# Fitting a helical minibinder to a MarR-type protein

The site on this target, an HTH MarR-type domain-containing protein, mixes nonpolar side chains with charged ones and exposed backbone. A binder has to cover the greasy surface without stranding polar groups that would otherwise bond to water.

Target sequence: MRKTVKSANPVTRNPGERNAPIPAPGEGKRGEAGHMGYLLRQAGAAQRLRMERALADLGITPPQFVVLTMLAAYPGVSGADLARLAVLTPQTVSVIVANLERAGAIERRPHPVHGRIQQIEVTGAGEALLKQCRSRVKKLEAQMTEGFTQEEEQVIRRWLARLAREDEAA

Starting binder, 81 residues: DDDDDDMEWALRWAQWWVLFQLRPRSSARLRRVAASGGDDVAARLRRALREIRREKREILRFYDRMFARVEERKAAKKAAQ

Predicted complex (target, then binder):
């Protein structure tokens, strides 16, 4: 159903008007006065989108950044191990590896001991891409506490860490 | 040291991102077992929970090994100074 936006006169409202627009995330009841669980959910979703956007400017997705990081940290890790350890399907890993190879970020080489097994190595261009990704992600991380003192940041960190702790019994 | 700190930072970020992806996948698996019905649903749920915990431990052990390798590189550089 297409609906034309009706122009309204925003200045003529009865005293005591109570039908305010639904507030945006971070405003009104959806802001500091809102329930803590809602605040956590909204903040998490917003930060995830910022991260995806920041990496997209470099032509890379979060799972690609994870895979490239793992390859840089553990040269020679297998595609099967990547899929299991990154919580990705083998098909998704294959697509990611192909994309990173096409971009020149990684290359395949025969394993020095097991010549039938290909080993994936990160190139100099891949290391440079990783550095750019880390710079962008670090900047977003630092922005999360801009305007807070070090003491305030420590309280925030302690609270978040406590909430994230899993009980051992289950 | 700056490169080692950057690698450690990126590994920590990757670890958290991967664990965040595991959570909804694990929840969906548990809901599917619960909805399947039939004999021994409780036992099948307990088995699924054990498998989820095992998978999470495997992921955490991998990152523990990677963090240890970064610490070894830092120690080697300090000893060479």
């Amino acid at each position: 159903m297409r609906k034309t936006v009706k122009s309204a006169n925003p200045v003529t409202r009865n005293p005591g008007e109570r039908n305010a627009p639904i507030p945006a995330p971070g405003e009104g009841k959806r802001g500091e006065a809102g329930h803590m669980g809602y605040l956590l959910r909204q903040a998490g979703a917003a930060q995830r989108l910022r991260m995806e956007r920041a990496l997209a400017d470099l032509g890379i997705t979060p799972p690609q950044f994870v895979v490239l990081t793992m390859l840089a940290a553990y040269p020679g890790v297998s595609g099967a191990d990547l899929a299991r350890l990154a919580v990705l399907t083998p098909q998704t890993v294959s697509v990611i590896v192909a994309n990173l190879e096409r971009a020149g970020a990684i290359e395949r080489r025969p394993h020095p001991v097991h010549g039938r097994i290909q080993q994936i190595e990160v190139t100099g261009a891949g290391e440079a891409l990783l550095k750019q990704c880390r710079s962008r992600v670090k900047k977003l991380e630092a922005q999360m506490t801009e305007g807070f003192t070090q003491e305030e940041e420590q309280v925030i960190r302690r609270w978040l860490a406590r909430l994230a702790r899993e009980d051992e019994a289950a | 040291d700056d490169d080692d700190d950057d690698m450690e930072w990126a590994l920590r970020w990757a670890q958290w991102w991967v664990l965040f992806q595991l959570r909804p996948r694990s929840s969906a698996r548990l809901r599917r077992v619960a909805a399947s019905g039939g004999d021994d649903v409780a036992a099948r749920l307990r088995r699924a929970l054990r498998e989820i915990r095992r998978e999470k431990r495997e992921i955490l052990r991998f990152y523990d090994r990677m963090f240890a390798r970064v610490e070894e590189r830092k120690a080697a550089k300090k000893a060479a100074q």

All structures and binding changes here come from computation, not experiment. Each variant introduces mutations into the reference, the best binder so far, which meets the target with two helices.

## L22H and F62M

Binder Leu22, on the first helix, touches target Val87. Binder Phe62, on the second, lies against target Met70, Tyr74 and Leu85. Would swapping in L22H and F62M be an upgrade for binding?

Prediction: No, a downgrade. His22 loses steady contact, and Met62 trades target Met70 and Tyr74 for Asp81 and Arg84. Losing the aromatic ring may be costly, but this pair cannot separate the two effects.

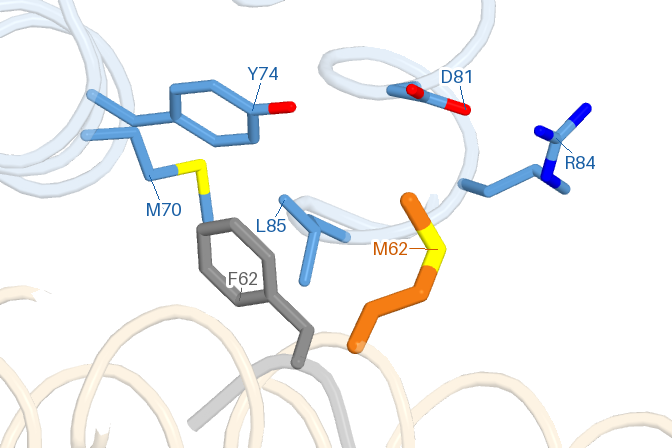
F62M near target Met70, Tyr74 and Leu85, with the old side chain gray, the new one orange and target residues blue. The close-ups each come from a single predicted structure, whose polar contacts are dashed; only those that persist from model to model count as bonds in the text.

## R53E and Y63I

On the binder's second helix, Arg53 grazes target Ala170, and Tyr63 grazes target Val66 and Met70. How does the R53E and Y63I variant stack up against the reference?

Prediction: Far behind it. Glu53 has no steady partner, and Ile63 only brushes target Leu85. Charge reversal or loss of the ring could matter, though such faint contacts hardly explain the drop.

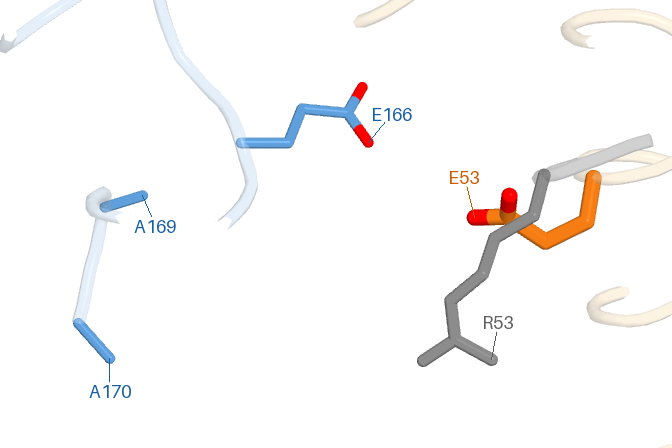
R53E with target Glu166, Ala169 and Ala170.

## F20G and E55H

Binder Phe20, on the first helix, skims target Arg48, while binder Glu55, on the second, has no lasting contact. Would F20G and E55H tighten or loosen the grip?

Prediction: Tighten it, and this variant becomes the reference. Gly20 makes no steady contact, but His55 rests against target Arg84 and hydrogen-bonds to its backbone. That bond is a plausible source of the gain, although neither mutation is tested alone.

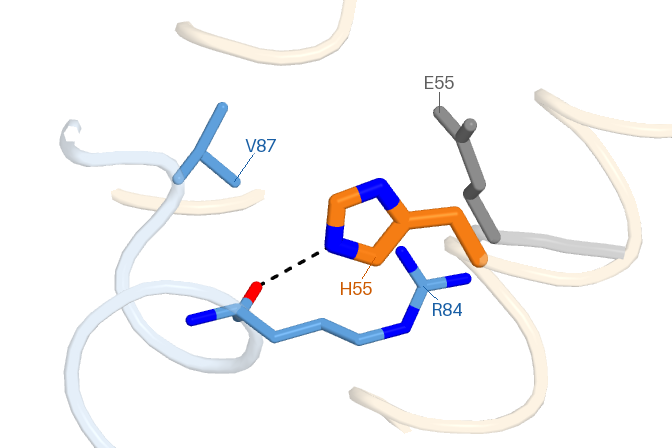
E55H with target Arg84 and Val87.

## A10L and L11T

On the binder's first helix, Ala10 meets target Arg134, and Leu11 covers target Thr69 and Ala73. Suppose A10L and L11T go in: is that an upgrade?

Prediction: No, a downgrade. Leu10 reaches target Phe65, Leu130 and Cys133 as well as Arg134, but Thr11 only grazes target Thr69. Lost nonpolar coverage at position 11 may outweigh anything the larger neighbor adds.

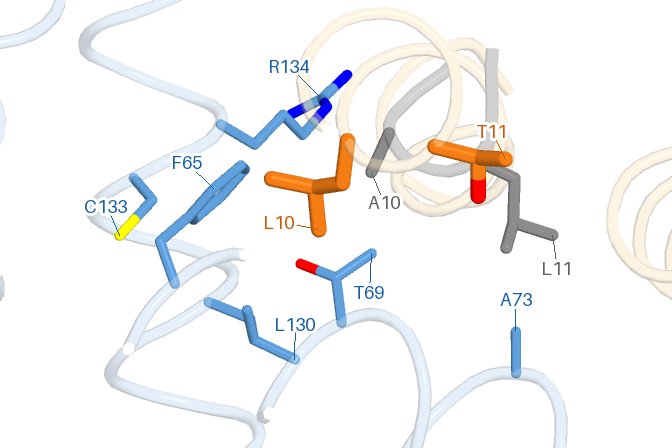
A10L and L11T with target Phe65, Thr69, Ala73 and Arg134.

## L22H and R31A

Binder Leu22 leans on target Val87, while Arg31, farther along the same binder helix, has no steady target partner. How does a variant with L22H and R31A compare with the reference?

Prediction: Ahead of it, so both mutations are carried forward. His22 keeps the Val87 contact, and binder Arg25 gains a hydrogen bond to that residue's backbone. Ala31 remains uninvolved with the target. L22H also appears in a losing pair, so its companion mutation or the surrounding sequence probably matters.

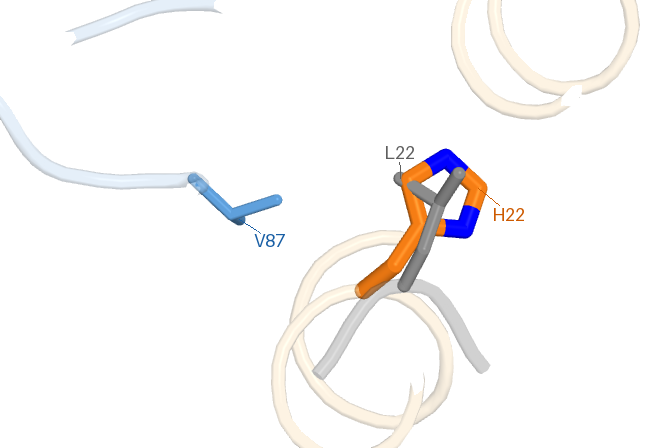
L22H with target Val87.

## A10I and I59Q

Binder Ala10 touches target Arg134, and binder Ile59 sits against target Leu85. Would A10I and I59Q strengthen or weaken the hold?

Prediction: Weaken it greatly. Ile10 adds target Phe65 and Val137, while Gln59 exchanges Leu85 for a hydrogen bond to the target's Arg84 backbone. Binder Asp6, Leu11 and Trp17 each lose a contact. Crowding by the branched isoleucine, lost nonpolar packing at position 59, or both could be responsible.

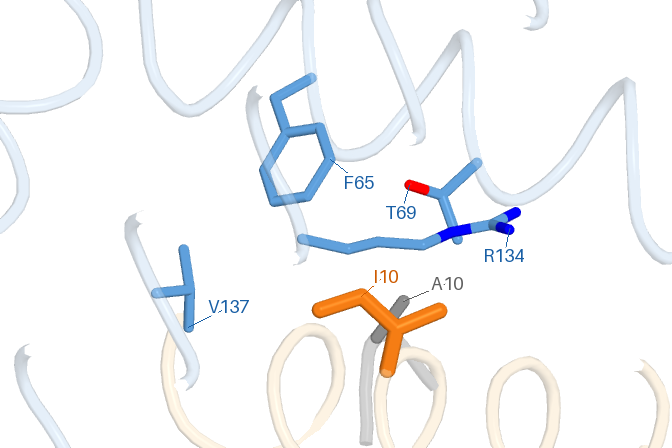
A10I with target Phe65, Thr69, Arg134 and Val137.

## W9Y and H55L

Binder Trp9 spans target Val137, Lys138 and Glu141, and binder His55 bonds to the backbone of target Arg84. Would W9Y with H55L be an upgrade?

Prediction: No, a large downgrade. The variant cannot be placed reliably on the target, so its contacts are unknown. Tyrosine has a smaller ring system and leucine's side chain cannot hydrogen-bond, so both helices may lose support at once.

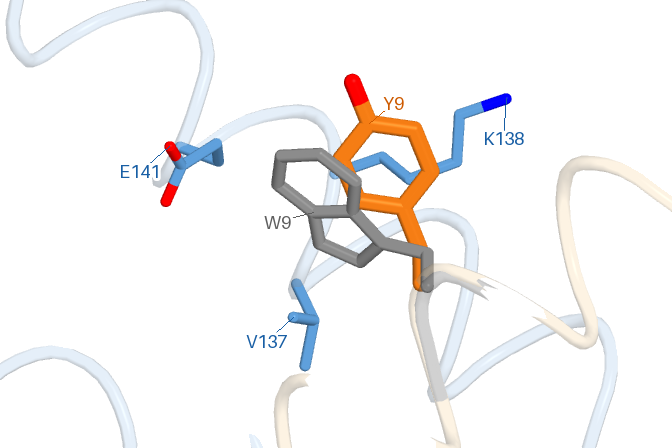
W9Y with target Val137, Lys138 and Glu141.

## F62Y and R69L

Binder Phe62 nestles among target Met70, Tyr74 and Leu85, while binder Arg69 brushes target Ala73 and Tyr74. Where does the F62Y and R69L variant stand against the reference?

Prediction: Behind it. Tyr62 keeps the same partners, and Leu69 has no steady one. An added hydroxyl may suit this largely nonpolar patch poorly, or the arginine's light contact may be missed.

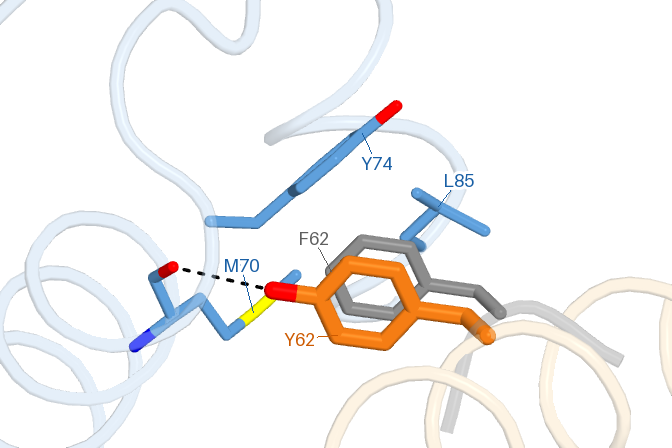
F62Y with target Met70, Tyr74 and Leu85.

## K56R and R69Y

In the current reference, binder Lys56 has no stable target contact, and binder Arg69 skims target Ala73 and Tyr74. Would K56R and R69Y tighten or loosen the grip?

Prediction: Loosen it. Arg56 finds no partner, and Tyr69 just reaches Ala73. Both variants that replace Arg69 lose, hinting that it is useful, but each carries another mutation and the contacts explain little.

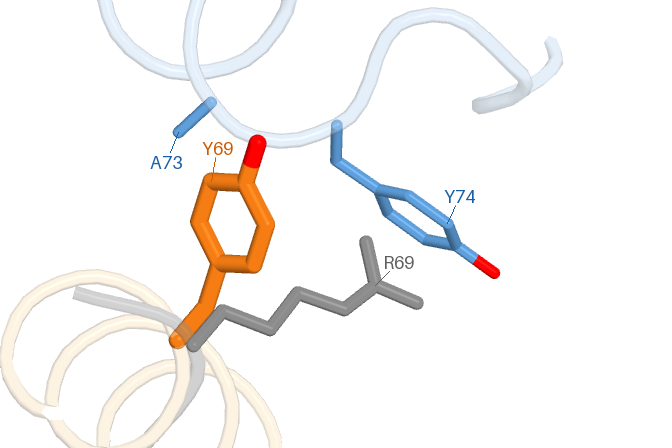
R69Y with target Ala73 and Tyr74.

## F62M

The ring of binder Phe62 contacts target Met70, Tyr74 and Leu85. Suppose F62M is made alone: is that an upgrade?

Prediction: No, a steep downgrade. Met62 retains Tyr74 and Leu85 but loses Met70. Here the cost belongs to one mutation, suggesting that a flexible nonpolar chain cannot fill this patch as a broad, rigid ring does.

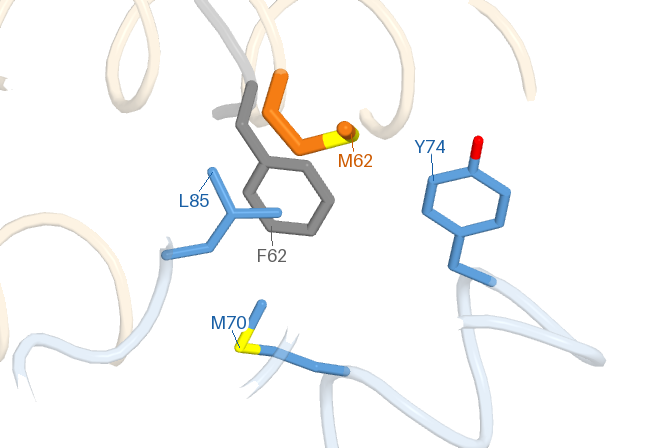
F62M with target Met70, Tyr74 and Leu85.

## S27A

Ser27, on the binder's first helix, makes no lasting contact with the target. How does the S27A variant stack up against the reference?

Prediction: Roughly level, so the reference stays. Ala27 also lacks a partner, which probably explains the indifference. New contacts elsewhere, including a hydrogen bond from binder Arg23 to the backbone of target Ala164, bring no clear benefit.

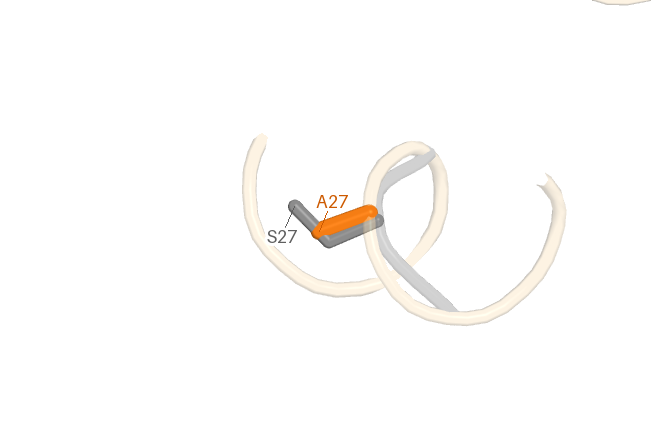
S27A, with the old binder laid onto the new pose and no target residue near enough to draw.

## L11S and R25I

Binder Leu11 covers target Thr69 and Ala73. Binder Arg25 lies along Val87, in a target loop, and hydrogen-bonds to its backbone. Would L11S and R25I firm up or slacken the hold?

Prediction: Slacken it severely. No trustworthy bound arrangement emerges. Serine offers little nonpolar surface and isoleucine's side chain cannot donate a hydrogen bond, so either mutation could remove an important attachment.

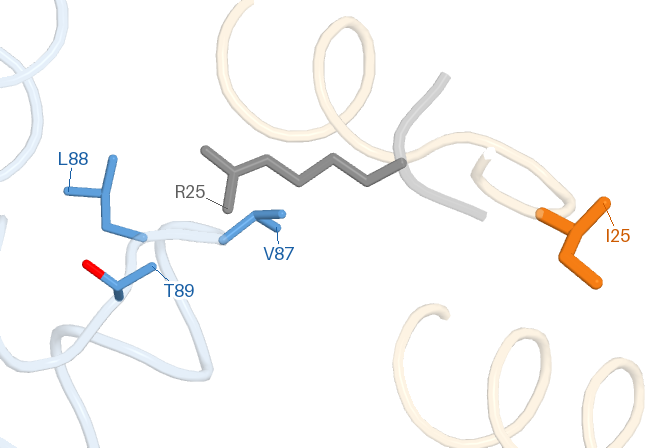
R25I, with the variant laid onto the earlier design's pose, near target Val87, Leu88 and Thr89.

## H55N and E58Q

Binder His55 and Glu58 both engage target Arg84, the first by packing and a backbone hydrogen bond, the second by a salt bridge. Would swapping in H55N and E58Q be an upgrade?

Prediction: No, a downgrade. Asn55 keeps the hydrogen bond but loses the packing, and neutral Gln58 only brushes target Arg84 and Leu85. The backbone bond alone seems a poor substitute for that bond plus a ring and an opposite charge.

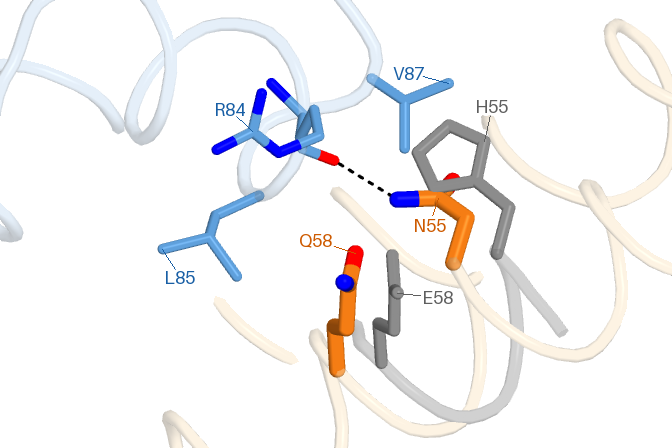
H55N and E58Q with target Arg84, Leu85 and Val87.

## A10S

Binder Ala10 rests against target Arg134. How does the A10S variant fare against the reference?

Prediction: Ahead of it, and it becomes the new reference. Ser10 hydrogen-bonds to Arg134 and also touches target Thr69, while binder Trp13 gains target Pro62 and Val66. Serine probably succeeds by adding a polar partner with little bulk, unlike the leucine and isoleucine tried here in losing pairs.

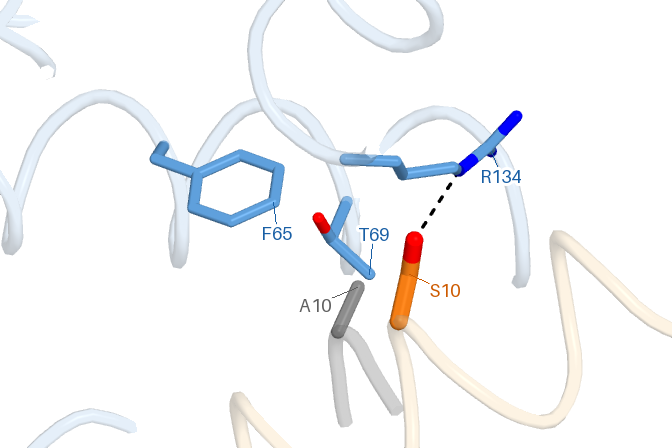
A10S with target Phe65, Thr69 and Arg134.

## L11T

Binder Leu11 still bridges target Thr69 and Ala73. Would L11T alone tighten or loosen the grip?

Prediction: Loosen it. Thr11 scarcely reaches Thr69, and nearby binder Met7 loses target Ala72 and Ala73. Every variant with a shorter, polar residue at position 11 falls behind, suggesting that leucine's nonpolar reach helps seat this end of the helix.

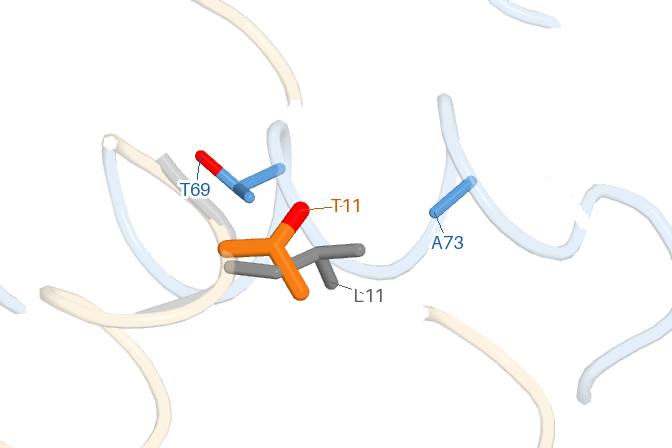
L11T with target Thr69 and Ala73.

## W17Y

Binder Trp17 lies over target Pro62, Pro63 and Val66. Suppose W17Y is swapped in: would that be an upgrade?

Prediction: No, more of a wash, and the reference keeps tryptophan. Tyr17 holds Pro62 and Val66 but gives up Pro63. A smaller aromatic side chain apparently covers enough of this surface.

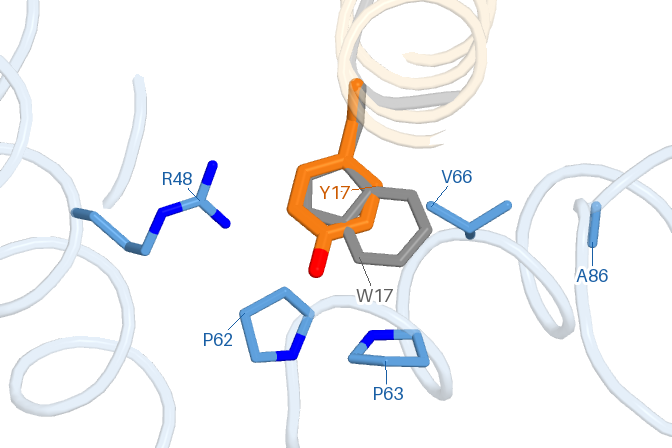
W17Y with target Pro62, Pro63 and Val66.

## H22T

Binder His22 sits against target Val87. How does the H22T variant compare with the reference?

Prediction: Behind it. Thr22 makes only glancing contact with Val87. Threonine is shorter than histidine or leucine and branches close to the backbone, so it may reach the loop less well and suit the helix less.

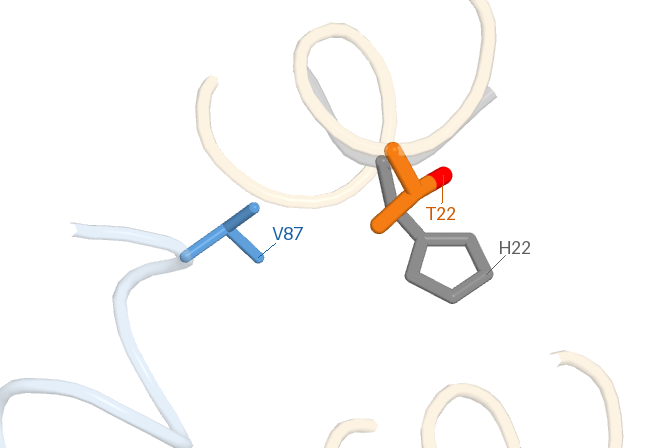
H22T with target Val87.

## The resulting design

The best design overall is the A10S variant, which also carries F20G, L22H, R31A and E55H. It is predicted to bind far better than the starting binder, and its interface is modelled with confidence.

Final sequence: DDDDDDMEWSLRWAQWWVLGQHRPRSSARLARVAASGGDDVAARLRRALREIRRHKREILRFYDRMFARVEERKAAKKAAQ

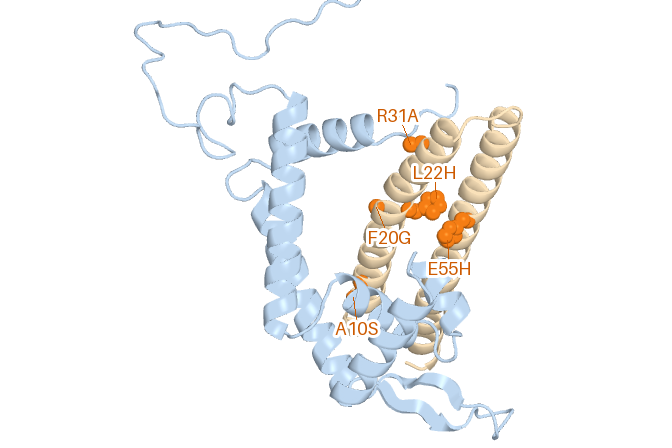
The final complex, with the target pale blue, the binder pale orange and side chains that differ from the start as orange spheres.

## What this target wants from a binder

On the binder's first helix, the predictions favor a small hydrogen-bonding serine at position 10, facing target Arg134, and a nonpolar leucine at 11, over target Thr69 and Ala73. Position 17 accepts tryptophan or tyrosine. Binder His22 and Arg25 hold the target loop at Val87, while binder Trp9 and Trp13 cover the surface around target Val137. The evidence is weaker for Trp9 and Arg25, which change only in pairs, and for Trp13, which never changes.

On the second helix, the predictions favor phenylalanine at 62, against target Met70, Tyr74 and Leu85. Paired mutations also point to histidine at 55 and a negative charge at 58 for target Arg84, and to a nonpolar residue at 59 for target Leu85.

The clearest predicted liabilities in the binder are methionine at 62 and threonine at 11 or 22, with bulky residues at 10 also suspect. Extra contacts do not by themselves improve modelled binding. The favored designs keep the nonpolar patches covered and add hydrogen bonds that fit around that packing.